Scientist: The target is tRNA threonylcarbamoyladenosine biosynthesis protein TsaE from a Planctomycetota bacterium: MASEARAVFEFFSRGPDQTEALGAALGRLAWAGLVIALEGELGAGKTCFVRGLASGLEIEEPVTSPSFALMHEYKGRLGLLHFDAWMEGRERALLADGGDELLGSDAVCAIEWGERVQAALPEPYLRLLLTHESPTSRRLWFEVVGQGTGSQPVETLLAKLREAPEASQA

The starting minibinder is: NEEEELSEEEEEELYELFFILFISFIILFARKGRKGGGGSFKKIFKEFMKENKDIFNENPDLKKEFVKEVKKLQKKYEKKLKKKK

Co-folded model of the target and the binder:
Amino acid sequence: MASEARAVFEFFSRGPDQTEALGAALGRLAWAGLVIALEGELGAGKTCFVRGLASGLEIEEPVTSPSFALMHEYKGRLGLLHFDAWMEGRERALLADGGDELLGSDAVCAIEWGERVQAALPEPYLRLLLTHESPTSRRLWFEVVGQGTGSQPVETLLAKLREAPEASQA
Amino acid sequence: NEEEELSEEEEEELYELFFILFISFIILFARKGRKGGGGSFKKIFKEFMKENKDIFNENPDLKKEFVKEVKKLQKKYEKKLKKKK
């Protein structure tokens, strides 16, 4: 009878600093095996959010779009596997240097253009849709993807993110 | 075969399908393989091939390329495990 309520969280970012701060809050809460699929147009803030996420994972390397490779790897409190699923022919390498060294390690996976691989992502995962609200502001829509008992850890993560100081809309 | 000369668009679609499958496997392995134990790569790969067998059966050249690339990763991963001691 009751439809299964999906955990969602909507946040309005006034600029890149807020987007990055929210990403950092998520990074501090993350655990190994978390999958985050980011969606949004070019320039909507996907890489900005991932930079924040990396900061929360205590990654000290600069995080950039993996635009010339399918995936970049970074090492921090947890590893970060940063994918770009936007594919334009065959100009991309499959893995950046060292891309295979964190496989099997404790890592978070962040997939930019995640809608392109959505059907094959292992549930549960966290979906983040970023859209423009104005030239400087963005809407961030988080949604837990997955059903049954397996999605509860991601639901709990999202509830904790909502309570983080970075999520205050004042 | 008369070389059905895949259109540029059809070639791009096959290439995209390859990358989708490859990314999906990498993510699945990153999530499950970290529980660590010998054989988890092969078990996860076998399950992945089974779950996607219709796609691979319809695209045998794609299957061949996919298996080739995953075996490259398996080789590197197994060397990594040996270096832990």
């Amino acid at each position: 009878m009751a439809s299964e309520a999906r955990a969602v969280f909507e946040f309005f970012s006034r600029g890149p600093d807020q987007t990055e701060a929210l990403g950092a809050a998520l990074g501090r809460l993350a655990w190994a095996g978390l999958v985050i699929a980011l969606e949004g147009e070019l320039g909507a803030g996907k890489t900005c959010f991932v930079r924040g996420l990396a900061s929360g994972l205590e990654i000290e390397e600069p995080v950039t779009s993996p635009s010339f490779a399918l995936m970049h790897e970074y090492k921090g409190r947890l590893g970060l596997l940063h994918f770009d699923a936007w594919m334009e022919g065959r100009e991309r390498a499959l893995l950046a240097d060292g891309g295979d060294e964190l496989l099997g390690s404790d890592a978070v996976c962040a997939i930019e253009w995640g809608e392109r691989v959505q059907a094959a992502l292992p549930e549960p995962y966290l979906r983040l849709l970023l859209t423009h609200e104005s030239p400087t502001s963005r809407r961030l829509w988080f949604e837990v993807v997955g059903q049954g008992t397996g999605s509860q850890p991601v639901e709990t993560l999202l509830a904790k993110l909502r309570e983080a100081p970075e999520a205050s809309q004042a | 075969n008369e070389e059905e000369e895949l259109s540029e668009e059809e070639e791009e679609e096959l290439y995209e399908l390859f990358f989708i499958l490859f990314i999906s496997f990498i993510i699945l392995f990153a999530r499950k393989g970290r529980k660590g134990g010998g054989g988890s790569f092969k078990k996860i790969f076998k399950e992945f091939m089974k779950e996607n067998k219709d796609i691979f059966n319809e695209n045998p050249d794609l299957k061949k390329e996919f298996v080739k690339e995953v075996k490259k990763l398996q080789k590197k991963y197994e060397k990594k495990l040996k270096k832990k001691k």

Colleague: These structures and binding effects are model predictions, so experiments might show something different.

Scientist: The first step changes the binder with Tyr15→Ile and Ile27→Leu. What happens?

Colleague: Predicted binding is much weaker, so the starting design remains our template. In its first helix, Tyr15 rests against target Arg90, and Ile27 sits among target Val35, Phe83, Ile111 and Pro122. Leucine's different branching may fit that hydrophobic patch poorly, but the variant cannot be placed reliably, and either change could be responsible.

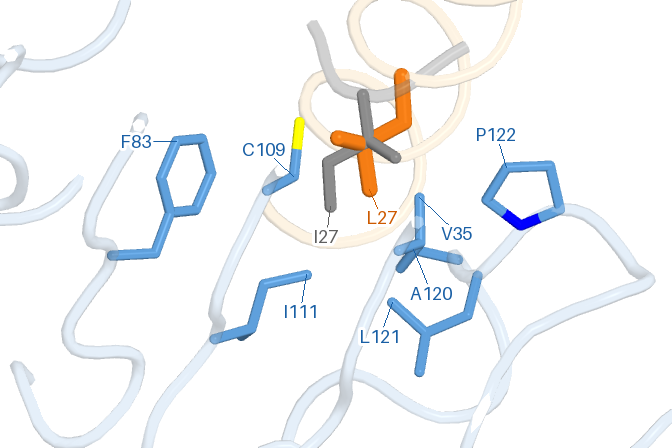
Binder Ile27→Leu, with the old side chain gray, the new one orange, and target residues including Val35, Phe83 and Pro122 blue. These views use one predicted model apiece and draw its polar contacts as dashes; only those that persist from model to model count as bonds in the text.

Scientist: What about Ile20→Ser with Leu73→Phe?

Colleague: Predicted affinity is about the same, and the template stays. Serine keeps isoleucine's contact with target Val117, while position 73, in the binder's third helix, trades target Leu103 for Leu95 and Leu102. One hydrophobic contact may simply substitute for another.

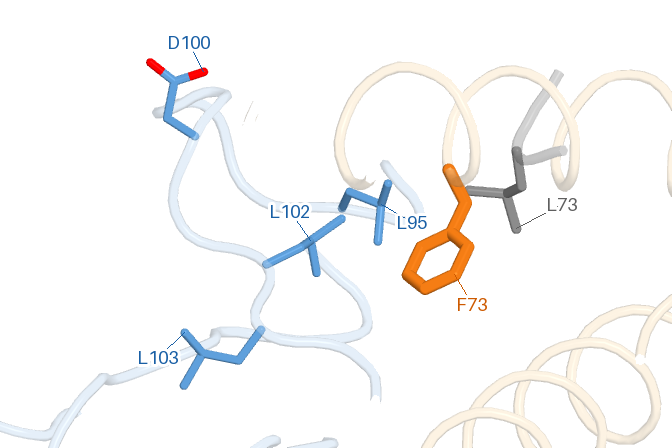
Binder Leu73→Phe with target Leu95, Leu102 and Leu103.

Scientist: And Phe18→Leu with Arg31→Glu?

Colleague: That is far inferior by the score. Binder Phe18 only grazes target Leu94, but Arg31 hydrogen-bonds to the target backbone at Gly33, Pro122 and Pro124. Glutamate's side chain cannot donate such bonds, a plausible cause, though no dependable complex emerges to check.

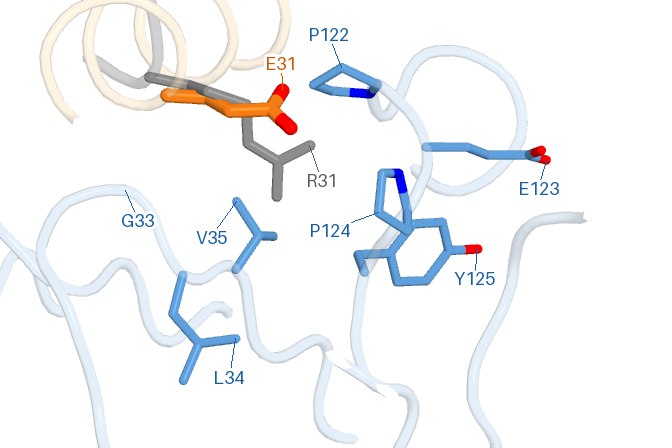
Binder Arg31→Glu with target Gly33, Pro122 and Pro124.

Scientist: How do Ile23→Tyr and Lys76→Asn fare?

Colleague: They are predicted to weaken binding. In the template, Ile23 nestles against target Leu70, Phe83 and Ala85, and Lys76 meets target Asp100. Tyrosine may crowd that nonpolar site, and asparagine removes a positive charge beside an acid, but the new arrangement is uncertain.

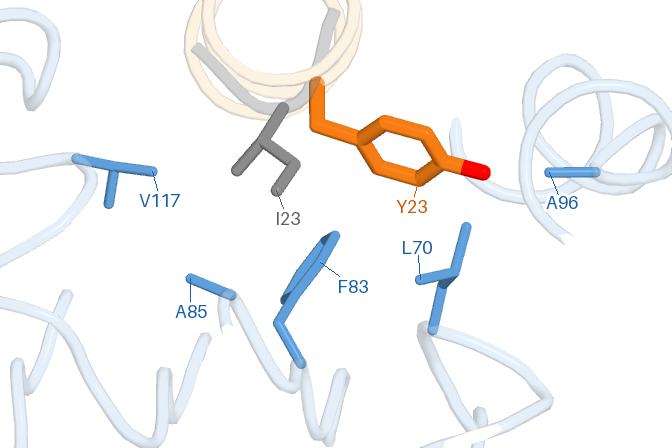
Binder Ile23→Tyr with target Leu70, Phe83 and Ala85.

Scientist: What about Tyr15→Met and Lys80→His?

Colleague: The pair is computed to be roughly neutral and is not kept. Methionine only brushes target Arg90, where tyrosine rests. Histidine still touches target Glu101 but lacks lysine's hydrogen bonds to the target backbone at Glu101 and Leu103, suggesting those bonds are dispensable.

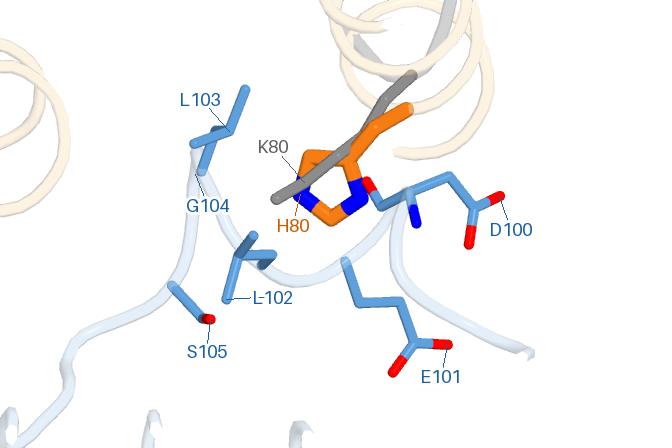
Binder Lys80→His with target Glu101 and Leu103.

Scientist: The next step pairs Glu16→Asp with Leu28→Phe.

Colleague: Predicted affinity is lower. Binder Glu16 forms a salt bridge with target Arg116, and binder Leu28 skims target Pro122. The shorter aspartate might not reach its partner, or phenylalanine might be too bulky; without a trustworthy structure, both remain guesses.

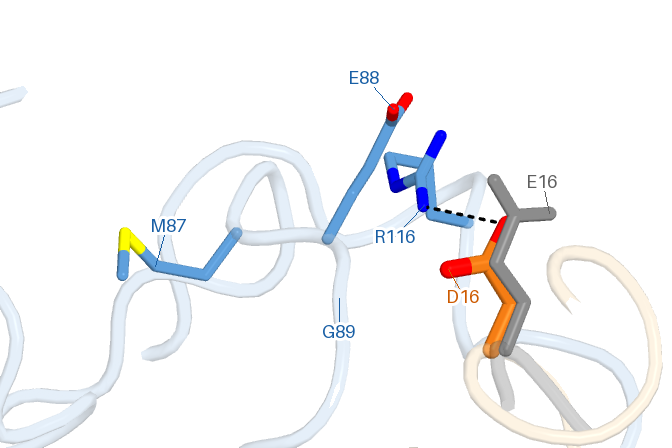
Binder Glu16→Asp with target Met87 and Arg116.

Scientist: What do Ile23→Ala and Arg31→Lys do?

Colleague: They are computed to be strongly unfavorable, leaving the binder's placement unresolved. Alanine removes most of the side chain that meets target Leu70, Phe83 and Ala85. Lysine keeps the charge but lacks arginine's broad guanidinium group, which suits bonding to several backbone oxygens. Either loss could matter.

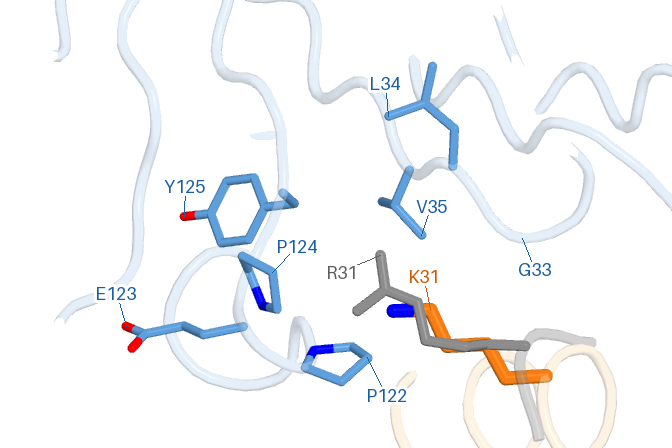
Binder Arg31→Lys with target Gly33, Pro122 and Pro124.

Scientist: And Tyr15→Asn with Lys80→Tyr?

Colleague: Predicted binding is weaker, with no reliable bound arrangement. The old contacts with target Arg90, Glu101 and Leu103 may be disrupted. Since methionine and histidine are tolerated at these positions, the trouble probably lies in these particular replacements.

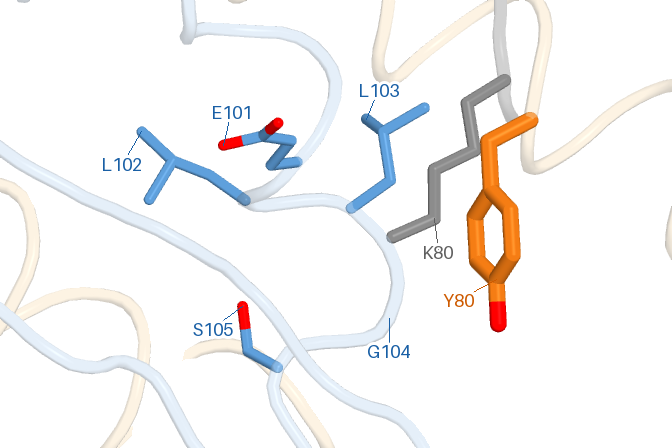
Binder Lys80→Tyr with target Glu101 and Leu103.

Scientist: What about Ser24→Val?

Colleague: Predicted affinity is much higher, and this becomes the template. Both side chains touch target Ala120, but valine offers that nonpolar surface methyl groups instead of a hydroxyl, probably a better match. Binder Ile27 also gains target Cys109, and binder Tyr77 gains target Gly104.

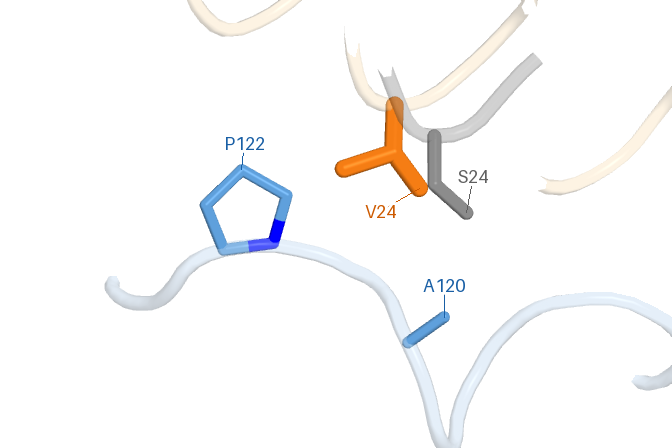
Binder Ser24→Val with target Ala120 and Pro122.

Scientist: How about Ile27→His with Ala30→Arg?

Colleague: The pair is predicted to weaken binding greatly. In the template, Ile27 lies against target Phe83, Cys109, Ile111 and Pro122, while Ala30 just reaches target Leu81 and Cys109. Larger polar groups probably suit this greasy region badly, although their positions cannot be modelled confidently.

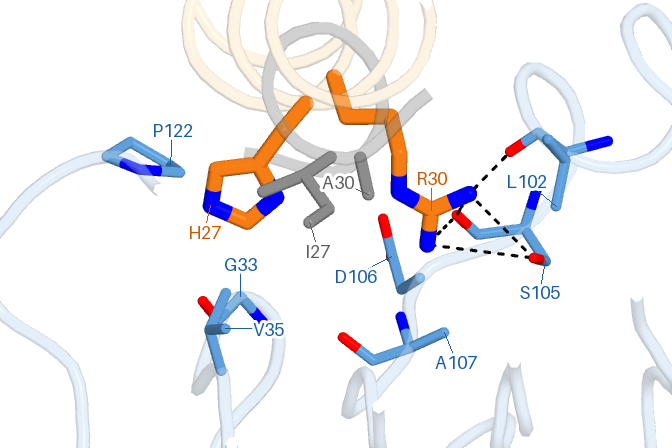
Binder Ile27→His and Ala30→Arg with target Val35, Ala107 and Pro122.

Scientist: And Ala30→Val with Leu73→Met?

Colleague: That is superior by the score, and both changes are carried forward. Valine settles against target Ala107, where alanine makes only glancing contacts nearby. Methionine loses leucine's contact with target Leu103 and finds no steady partner. Better filling at position 30 is a reasonable explanation, but the changes are not separated.

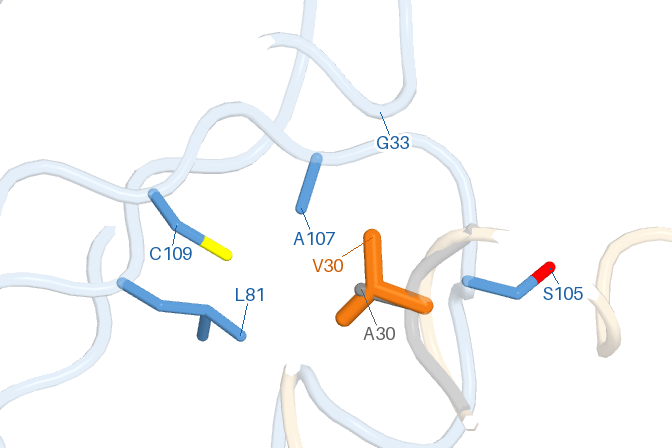
Binder Ala30→Val with target Leu81, Ala107 and Cys109.

Scientist: What follows from Ile27→Phe and Val30→Tyr?

Colleague: Predicted affinity is far lower. The template's compact side chains meet target Val35, Cys109 and Pro122 from position 27, and target Ala107 from position 30. Aromatic rings may overfill that space, though the variant yields no credible complex to inspect.

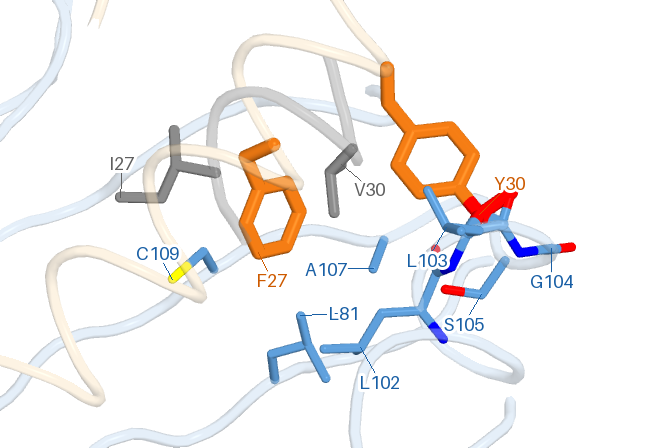
Binder Val30→Tyr and Ile27→Phe with target Leu81, Ala107 and Cys109.

Scientist: What about Ile27→Val alone?

Colleague: Predicted binding is essentially unchanged, so isoleucine stays. Valine is a carbon smaller but similarly branched, and still reaches target Val35, Cys109 and Pro122, which may explain the tolerance.

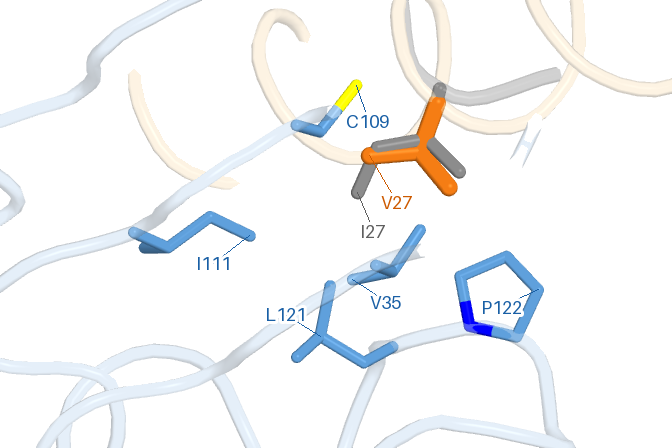
Binder Ile27→Val with target Val35, Cys109 and Pro122.

Scientist: And Phe19→Met with Phe29→Tyr?

Colleague: They are about level with the template by the score, and neither is adopted. Position 19 keeps target Leu70 but exchanges Met87 and Leu94 for Ala85. Tyrosine reaches target Leu103, whereas binder Phe29 has no steady partner. Gains and losses may cancel.

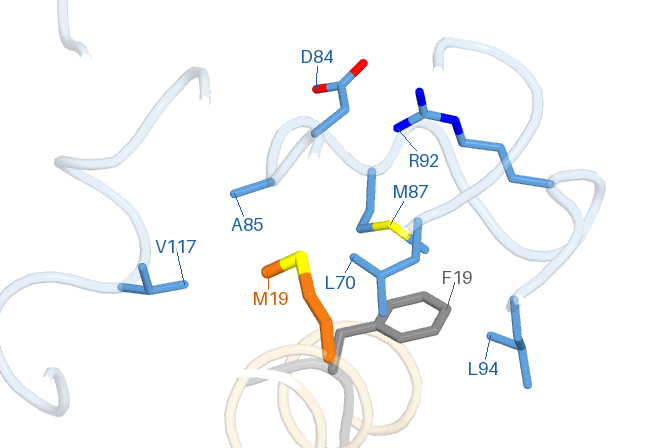
Binder Phe19→Met with target Leu70, Ala85, Met87 and Leu94.

Scientist: The next step combines Glu69→Arg and Lys80→Arg.

Colleague: Together they are predicted to strengthen binding, giving a new template. Binder Glu69 leans on target Leu94; arginine instead contacts target Leu70 and Asp100 and hydrogen-bonds to the backbone of Leu95, Asp97 and Gly98. A long, positive donor plausibly suits this acidic loop. Position 80 goes from marginal contacts to resting on target Leu103, though near the like-charged target Lys75. Neither change can take sole credit.

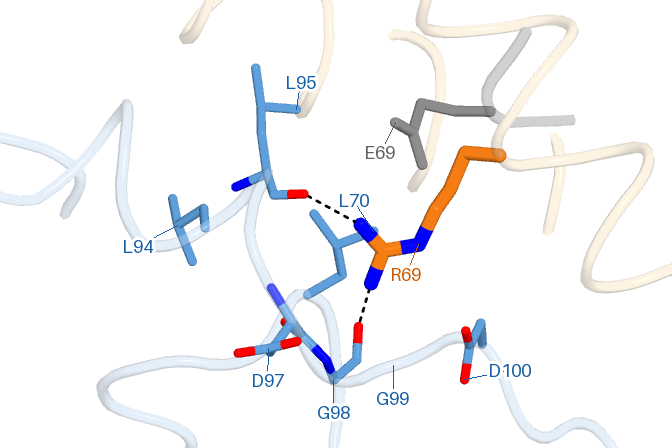
Binder Glu69→Arg with target Leu95, Asp97, Gly98 and Asp100.

Scientist: How do Ile26→Val and Phe29→Tyr compare?

Colleague: They are computed to be unfavorable. Position 26 keeps target Met71 and Phe83, while position 29, which touches target Leu102 and Ser105 in this template, retains only Ser105. Reduced hydrophobic burial at either position could be the cost.

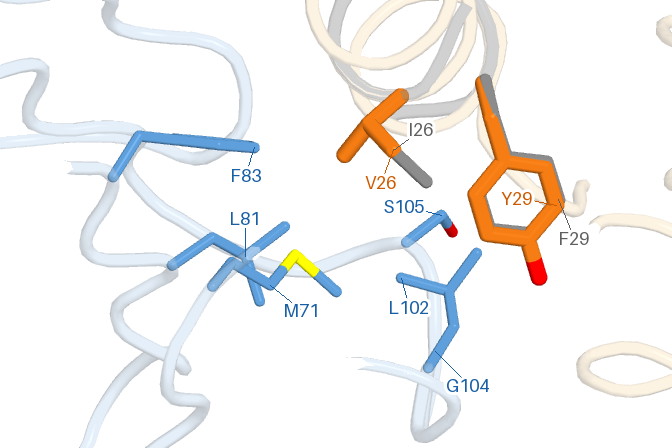
Binder Ile26→Val and Phe29→Tyr with target Met71, Phe83, Leu102 and Ser105.

Scientist: What does Ile27→Val do on this template?

Colleague: Here predicted binding is weaker. Valine again keeps target Val35, Cys109 and Pro122, and binder Glu12 and Glu16 no longer sit near the like-charged target Glu91. The contacts do not explain the decline, but evidently a neutral change need not stay neutral in another template.

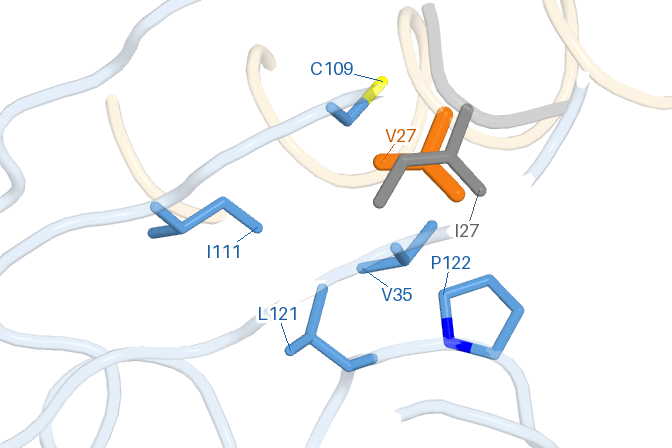
Binder Ile27→Val with target Val35, Cys109 and Pro122.

Scientist: Which design is best overall?

Colleague: The one carrying Ser24→Val, Ala30→Val, Glu69→Arg, Leu73→Met and Lys80→Arg. Its interface is confidently modelled, and predicted binding is much stronger than at the start. Its sequence is: NEEEELSEEEEEELYELFFILFIVFIILFVRKGRKGGGGSFKKIFKEFMKENKDIFNENPDLKKEFVKRVKKMQKKYEKRLKKKK

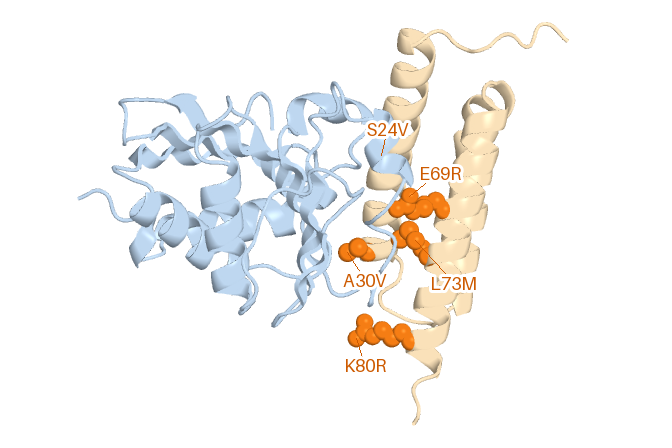
The final complex, with the target pale blue, the binder pale orange and side chains that differ from the start as orange spheres.

Scientist: So what does this target want from a binder?

Colleague: The predictions favor a hydrophobic face on the first helix, with binder Phe19, Phe22, Ile23 and Ile26 covering the region around target Leu70 and Phe83. Compact, branched side chains suit the neighboring sites: Val24 against target Ala120, the clearest single gain, Ile27 against target Val35, Cys109 and Pro122, and Val30 against target Ala107. They also favor arginines that bond to the target backbone, from binder position 31 near target Gly33 and Pro122, and from position 69 along the acidic loop.

The things to avoid are inferred mostly from paired changes: aromatic or polar side chains at binder positions 27 and 30, alanine or tyrosine at 23, and replacing Arg31. Even conservative changes to Ile27 bring no predicted benefit.